The target is a DUF59 domain-containing protein from a Chloroflexota bacterium. Its site takes in a β-strand, one face of a helix and the nearby loops.

Target sequence: MSEQTVSREDVIAVLEGVLDPELHLDIWNLGLVYEVKPDAGKVDIEMTLTSPMCPYGPQLISETQRSVEEMEKVDEVNIEIVWDPPWSMDMMSEDLKFMLGRG

The binder is an antibody Fv, which starts as: VH: QVQLQQSGAELAKPGASVNLSCKASGYTFTSSIMHWVKQRPGQGLEWIGYIDPKLNILSYNQQFKDKATLTADKSSSTAYMQLSRLTYEDSSVYYCARDLDEEFSYDPIMDVWGTGTTVTVSS VL: DVLMTQIPLSLPVSLGDQASISCRSSQNLVDEDGNTYLEWYLQKPGQSPKLLIYKGSNRFSGVPDRFSGSGSGTDFTLKISRVEAEDLGVYYCFQGALGPATFGSGTKLEIK

Co-folded model of the target and the binder:
Amino acid sequence: MSEQTVSREDVIAVLEGVLDPELHLDIWNLGLVYEVKPDAGKVDIEMTLTSPMCPYGPQLISETQRSVEEMEKVDEVNIEIVWDPPWSMDMMSEDLKFMLGRG
Amino acid sequence: QVQLQQSGAELAKPGASVNLSCKASGYTFTSSIMHWVKQRPGQGLEWIGYIDPKLNILSYNQQFKDKATLTADKSSSTAYMQLSRLTYEDSSVYYCARDLDEEFSYDPIMDVWGTGTTVTVSS
Amino acid sequence: DVLMTQIPLSLPVSLGDQASISCRSSQNLVDEDGNTYLEWYLQKPGQSPKLLIYKGSNRFSGVPDRFSGSGSGTDFTLKISRVEAEDLGVYYCFQGALGPATFGSGTKLEIK
């Protein structure tokens, strides 16, 4: 019997609603989220920042945790901040690169 | 008045695991990030990682990601580090250190350090 | 990762001398607003490390004014204007603003 659990796609949809406060672009299409691993009511996220010196980093991480934690089937959210590989503009989604003229 | 009291020395065999504790007093435990730092005998300092006990946010130095596991217990104001699959290179003094900032921040400034816990790995 | 290189590794001095310790980072530690993200720690023999200087030049509470931090970009200096016996120990520069936090290799201040 399968449990009703949150899917990876459901989490991604939430992450597409979390905007970088400087760029006003979502963290998923920016390529800031390196892993999303839902397991029943637990969601493990690996993410990075465009710059560790950004003063909005803590706010962005807190908003990410809150947004995923508010999902109906989610009991626990664990976020790990990772530095490898370092983020670059090449990690943006194809759609975002096209929109910005980077192709 | 702010103090970080670390657990006593550990003697372990290769392949074992140990759990180190860091009990905070004199401040609100959840108001600050807790860092962990390694120092091999006669050598320099290596940053292991941190935990934000309020939000349960973690960050690890990559070389320690499969070695160290950081947790926190809000009810006892205690941070923990488990070291797994110990080798002779894990023999070190391990420090916990409080971040100066009262909220989560990416600008680590470690203003209060624990007393250190010596781990000795010997067969 | 940001590499933090300290020079010298060992610095023997006489009491009352000026001492100067250099730290070079592999990446710029100063943001566009001019904020410096570099700390200095001292570890006296048998003790835990202690914070001396934060954000490049600010002395932490209780640190004597004979200690000063300076520098910008990738080059930073800790100076002790008149070395005293209690200054003995190992000095570390540190950054935590760019990716994983890293310490310098350390400079051992030794009294001749």

Residues are numbered sequentially along each chain. Binder residues are marked VH or VL, and unmarked ones belong to the target. All structures and outcomes here are computed predictions, untested by experiment.

At the start, CDR-H2 runs along the target strand from Asn78 to Ile81, and VH Lys65 forms salt bridges with Glu46 and Glu80. CDR-H3 covers the helix around Pro58, while VL meets Met53 and Trp83 in the loops. Each step makes one or more swaps in the incumbent, the best design so far.

The first step is VH Ser105Gly, in CDR-H3, where the serine grazes Pro58. The variant is predicted to engage the target about as strongly as the incumbent, so the serine stays. Glycine makes no lasting contact, which suggests that the original touch contributes little.

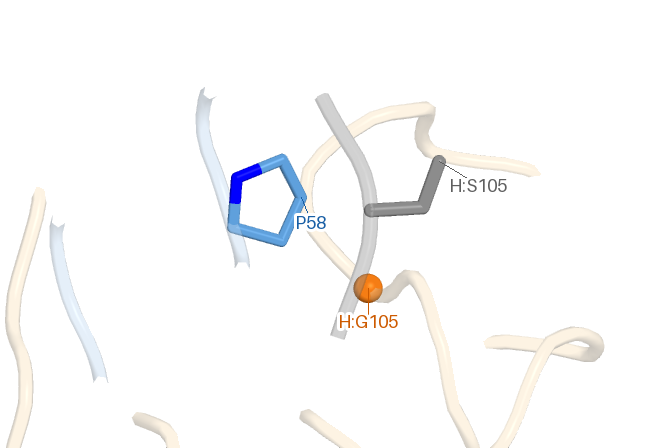
VH Ser105Gly beside Pro58, with the old side chain in gray, the new residue in orange and the target in blue. Only one of the repeated predictions is pictured each time, with dashes for its possible hydrogen bonds; the discussion ignores those that don't recur across predictions.

VH Leu58Met changes a CDR-H2 residue whose backbone hydrogen-bonds to the backbones of Ile79 and Ile81. The computed call is worse. The complex cannot be modelled reliably, so methionine's contacts are unknown. Its more flexible side chain may support the strand pairing less well.

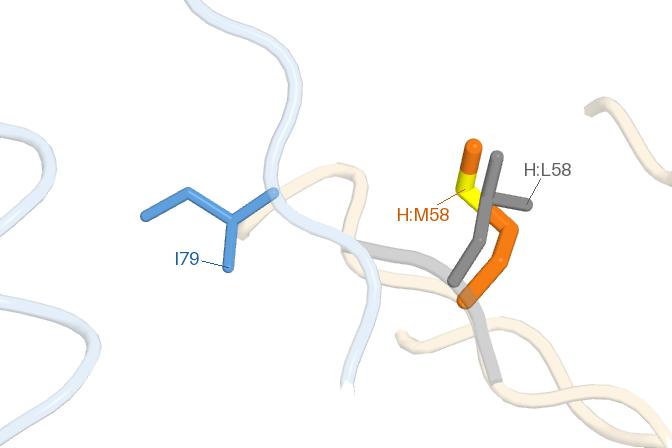
VH Leu58Met with Ile79 of the target.

Next door, VH Ser59Gly replaces a serine that hydrogen-bonds to the Ile81 backbone. The swap is predicted to disfavor complex formation. No dependable structure emerges, but glycine removes the hydroxyl and loosens the main chain, and either could unsettle this stretch.

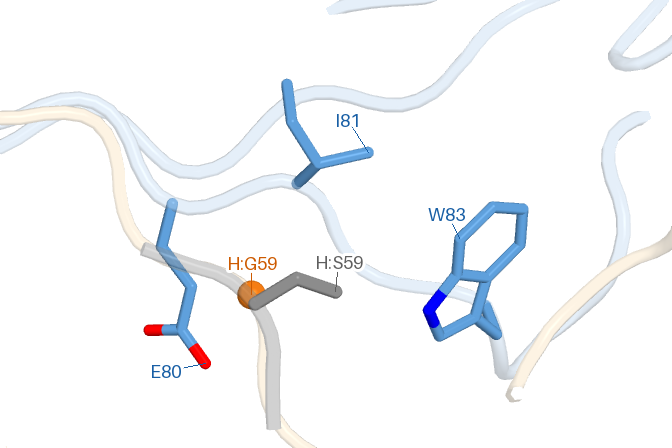
VH Ser59Gly with Glu80, Ile81 and Trp83.

VH Leu58Val puts a shorter, β-branched side chain on the residue paired with Ile79 and Ile81. This binder is expected to underperform the incumbent, and its placement is uncertain. Valine generally suits strands, so lost side-chain reach is a likelier cause than backbone preference.

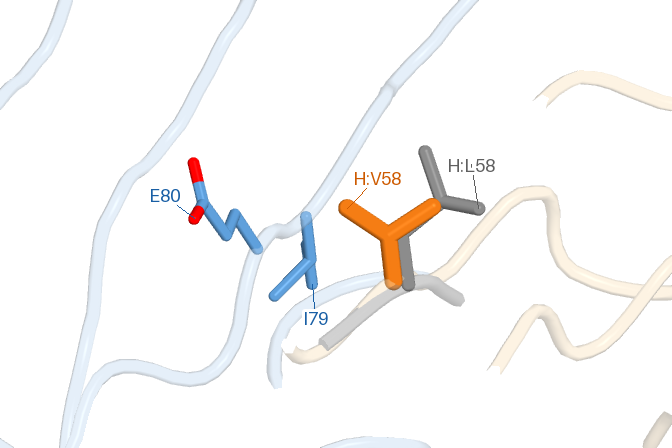
VH Leu58Val beside Ile79 and Glu80.

VH Ser59Asp puts a carboxylate where serine bonds to the Ile81 backbone. The variant is predicted to engage the target less strongly than the incumbent, and yields no trustworthy contacts. Charged aspartate, like glycine, has no side-chain hydrogen-bond donor, so both results may reflect a need for the hydroxyl.

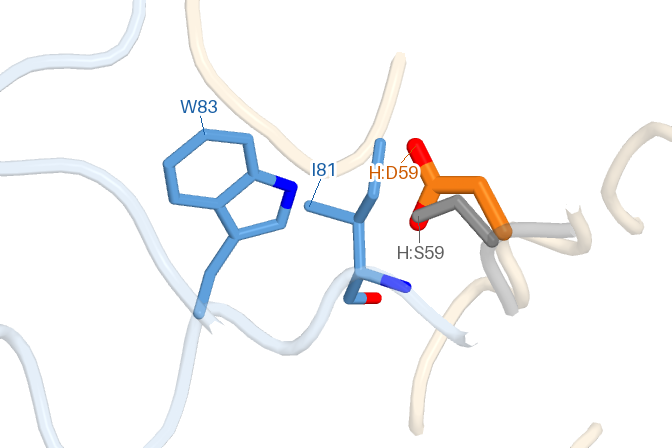
VH Ser59Asp with Ile81 and Trp83.

The next step combines VH Leu58Tyr + VH Ser59Val + VH Tyr106His + VL Asn28Ser. The first two positions bond to the target strand, VH Tyr106 rests against Gly57, Pro58 and Ile61, and VL Asn28 brushes Met53. The predicted call is worse, with no settled binding geometry. Loss of the VH Ser59 hydroxyl may contribute, but no single swap can be blamed.

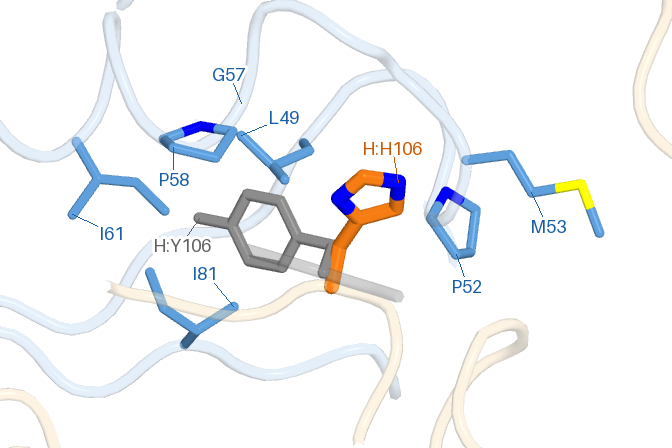
VH Tyr106His amid target residues including Gly57, Pro58 and Ile61.

VH Leu55Ile alters a CDR-H2 leucine that lies against Ser62 on the helix. The swap is expected to disfavor complex formation. The model is too uncertain to show new contacts. Since the two residues are isomers, branching closer to the backbone may be the problem.

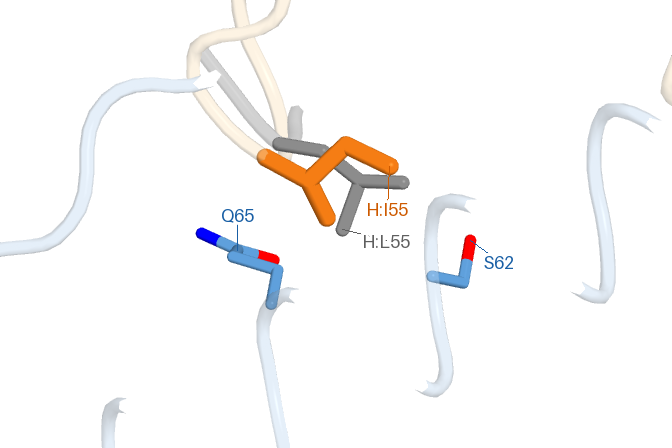
VH Leu55Ile near Ser62 and Gln65.

VH Leu55Met + VH Leu58Thr + VH Ser105Asp + VL Tyr37Gln spans three loops. In order, the old residues touch Ser62, pair with Ile79 and Ile81, skim Pro58 and press on Met53. This binder is predicted to fall short of the incumbent. With several changes and no reliable structure, the cause stays open.

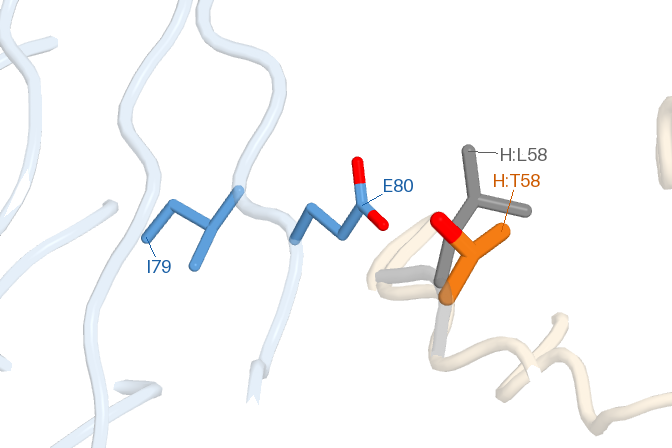
VH Leu58Thr beside Ile79 and Glu80.

VL Tyr37Phe removes the hydroxyl from the CDR-L1 ring that sits against Met53. Predicted engagement is about as strong as the incumbent's, and the starting design stays in place. The ring may matter more than its hydroxyl, although the variant's contacts cannot be placed with confidence.

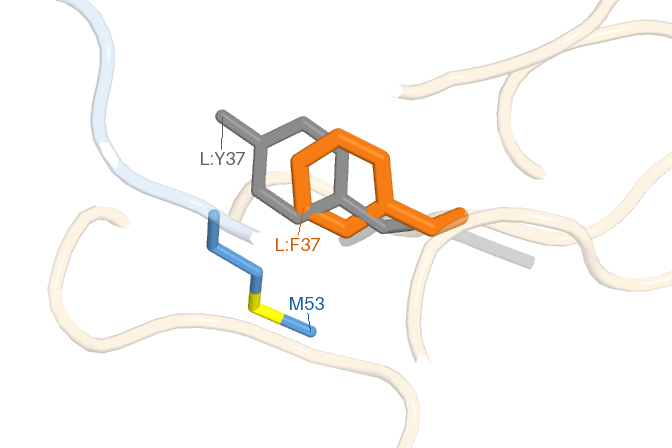
VL Tyr37Phe next to Met53.

VH Leu58Trp brings a large aromatic side chain to the position that pairs with Ile79 and Ile81. The computed call is better, and this becomes the incumbent. Tryptophan keeps both backbone pairings and also lies across Asn78 and Glu80. VH Asn56 gains packing against Asn78 and a backbone hydrogen bond to Ile79. Alternate side chains on a strand point the same way, and the broad indole probably spans these two as leucine, methionine and valine cannot.

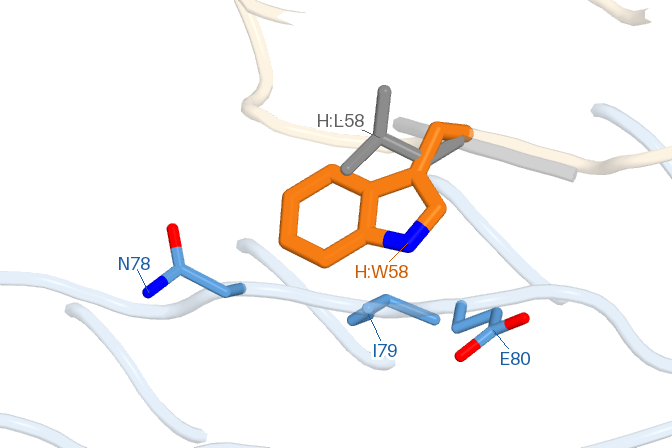
VH Leu58Trp with Asn78, Ile79 and Glu80.

VL Leu98Val shortens a CDR-L3 residue that contacts Pro52 and Met53 in the new incumbent. The swap is predicted to disfavor complex formation and is dropped. Valine keeps Pro52 but loses Met53. VL Ala97 picks up a contact with that methionine, apparently too little to replace leucine's longer nonpolar reach.

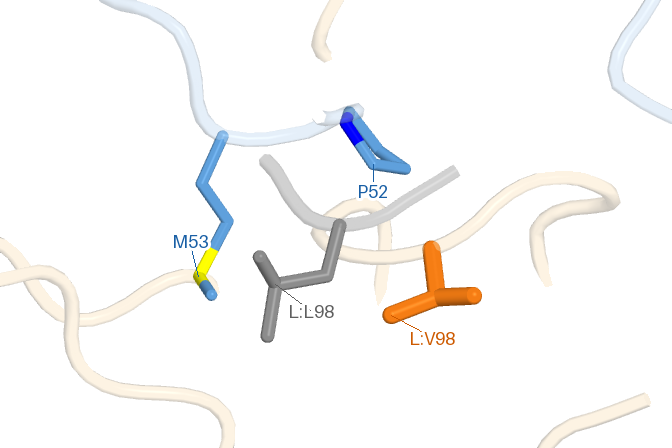
VL Leu98Val beside Pro52 and Met53.

VH Tyr106Leu exchanges a CDR-H3 ring, now leaning on Pro58 and Trp83, for an aliphatic side chain. This binder is predicted to outbind the incumbent by a wide margin and replaces it. Leucine settles against Gly57, Pro58 and Ile61, while VH Leu55 loses its packing with Ser62 and Gln65. Glycine leaves room on the helix surface, and a compact hydrophobic group probably fits this nonpolar patch better than a long, polar-tipped ring.

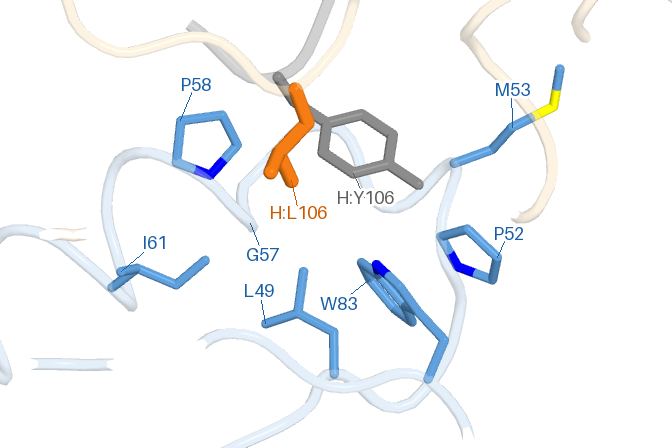
VH Tyr106Leu amid target residues including Gly57, Pro58, Ile61 and Trp83.

VL Thr36Ile changes a CDR-L1 residue with no persistent target contact. The variant is computed to engage about as strongly as the incumbent and is not kept. Isoleucine also stays clear of the target, which probably explains the result. VH Leu55 regains its packing with Gln65, to no evident benefit.

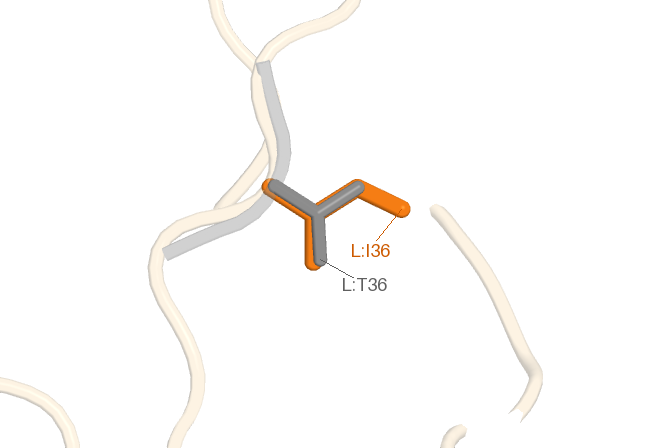
VL Thr36Ile, with no target residue near enough to draw.

VH Leu55Ala trims a leucine that now only brushes Ser62, Gln65 and Val77. The predicted call is far worse, so the incumbent stands. Alanine still grazes Gln65 and Val77, and VH Asn56 gains a hydrogen bond to Asn78. These small contact changes do not explain so large a loss.

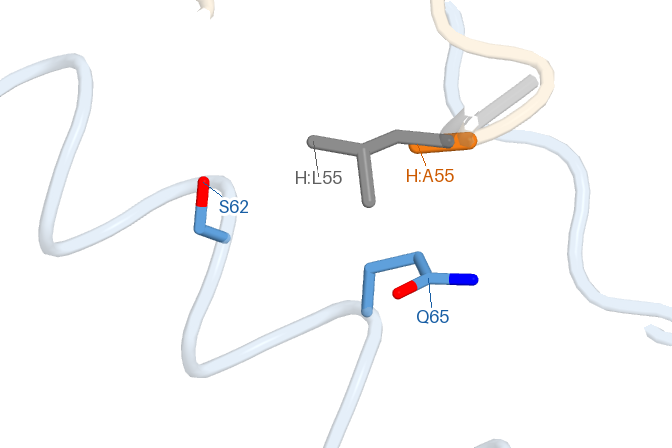
VH Leu55Ala near Ser62 and Gln65.

VH Leu55Ala + VH Asp101His + VH Pro108Leu + VL Leu29Asn joins the same trim to swaps at three CDR-H3 and CDR-L1 positions that have no stable target contact. The set is predicted to favor complex formation, and all four swaps are kept. Alanine again grazes Gln65 and Val77, and the other three still make no lasting contact. VH Asn56 gains its bond to Asn78 and VL Pro100 gains packing against Trp83, while VH Tyr60 loses Glu80. Because the alanine alone does so poorly, its companions evidently compensate, perhaps by reshaping the loops. Their separate shares are unknown.

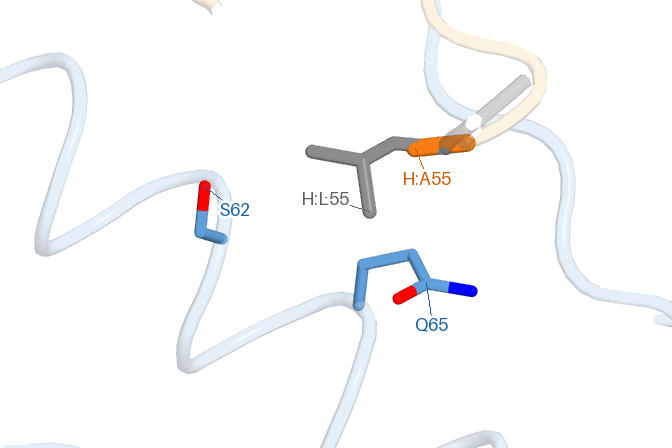
VH Leu55Ala in the combined variant, with Ser62 and Gln65.

The best design overall carries VH Leu55Ala + VH Leu58Trp + VH Asp101His + VH Tyr106Leu + VH Pro108Leu + VL Leu29Asn. It is predicted to be far better than the start, and its interface is modelled with confidence.

Final sequence: VH: QVQLQQSGAELAKPGASVNLSCKASGYTFTSSIMHWVKQRPGQGLEWIGYIDPKANIWSYNQQFKDKATLTADKSSSTAYMQLSRLTYEDSSVYYCARDLHEEFSLDLIMDVWGTGTTVTVSS VL: DVLMTQIPLSLPVSLGDQASISCRSSQNNVDEDGNTYLEWYLQKPGQSPKLLIYKGSNRFSGVPDRFSGSGSGTDFTLKISRVEAEDLGVYYCFQGALGPATFGSGTKLEIK

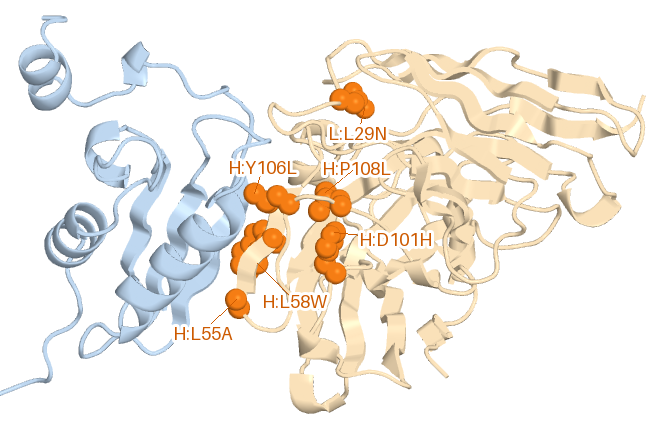
The whole final complex, with the target in pale blue, the binder in pale orange and side chains that differ from the start as orange spheres.

The predictions favor a binder that pairs with the target strand and covers the nonpolar patches beside it. On the strand, VH Asn56 and VH Trp58 supply backbone hydrogen bonds, the indole covers Asn78 and Glu80, VH Ser59 bonds to Ile81, and VH Lys65 offers a positive charge to Glu80. The helix takes hydrophobic side chains from VH Ile57, VH Phe104 and VH Leu106, where leucine is much preferred to tyrosine. In the loops, VL Tyr37 and VL Leu98 hold Met53, and VL Pro100 meets Trp83.

The predictions argue against methionine or valine at VH 58, glycine or aspartate at VH 59, and valine at VL 98. Isoleucine or alanine at VH 55 is also disfavored as a lone swap, so the alanine is best kept together with the three loop swaps that accompany it.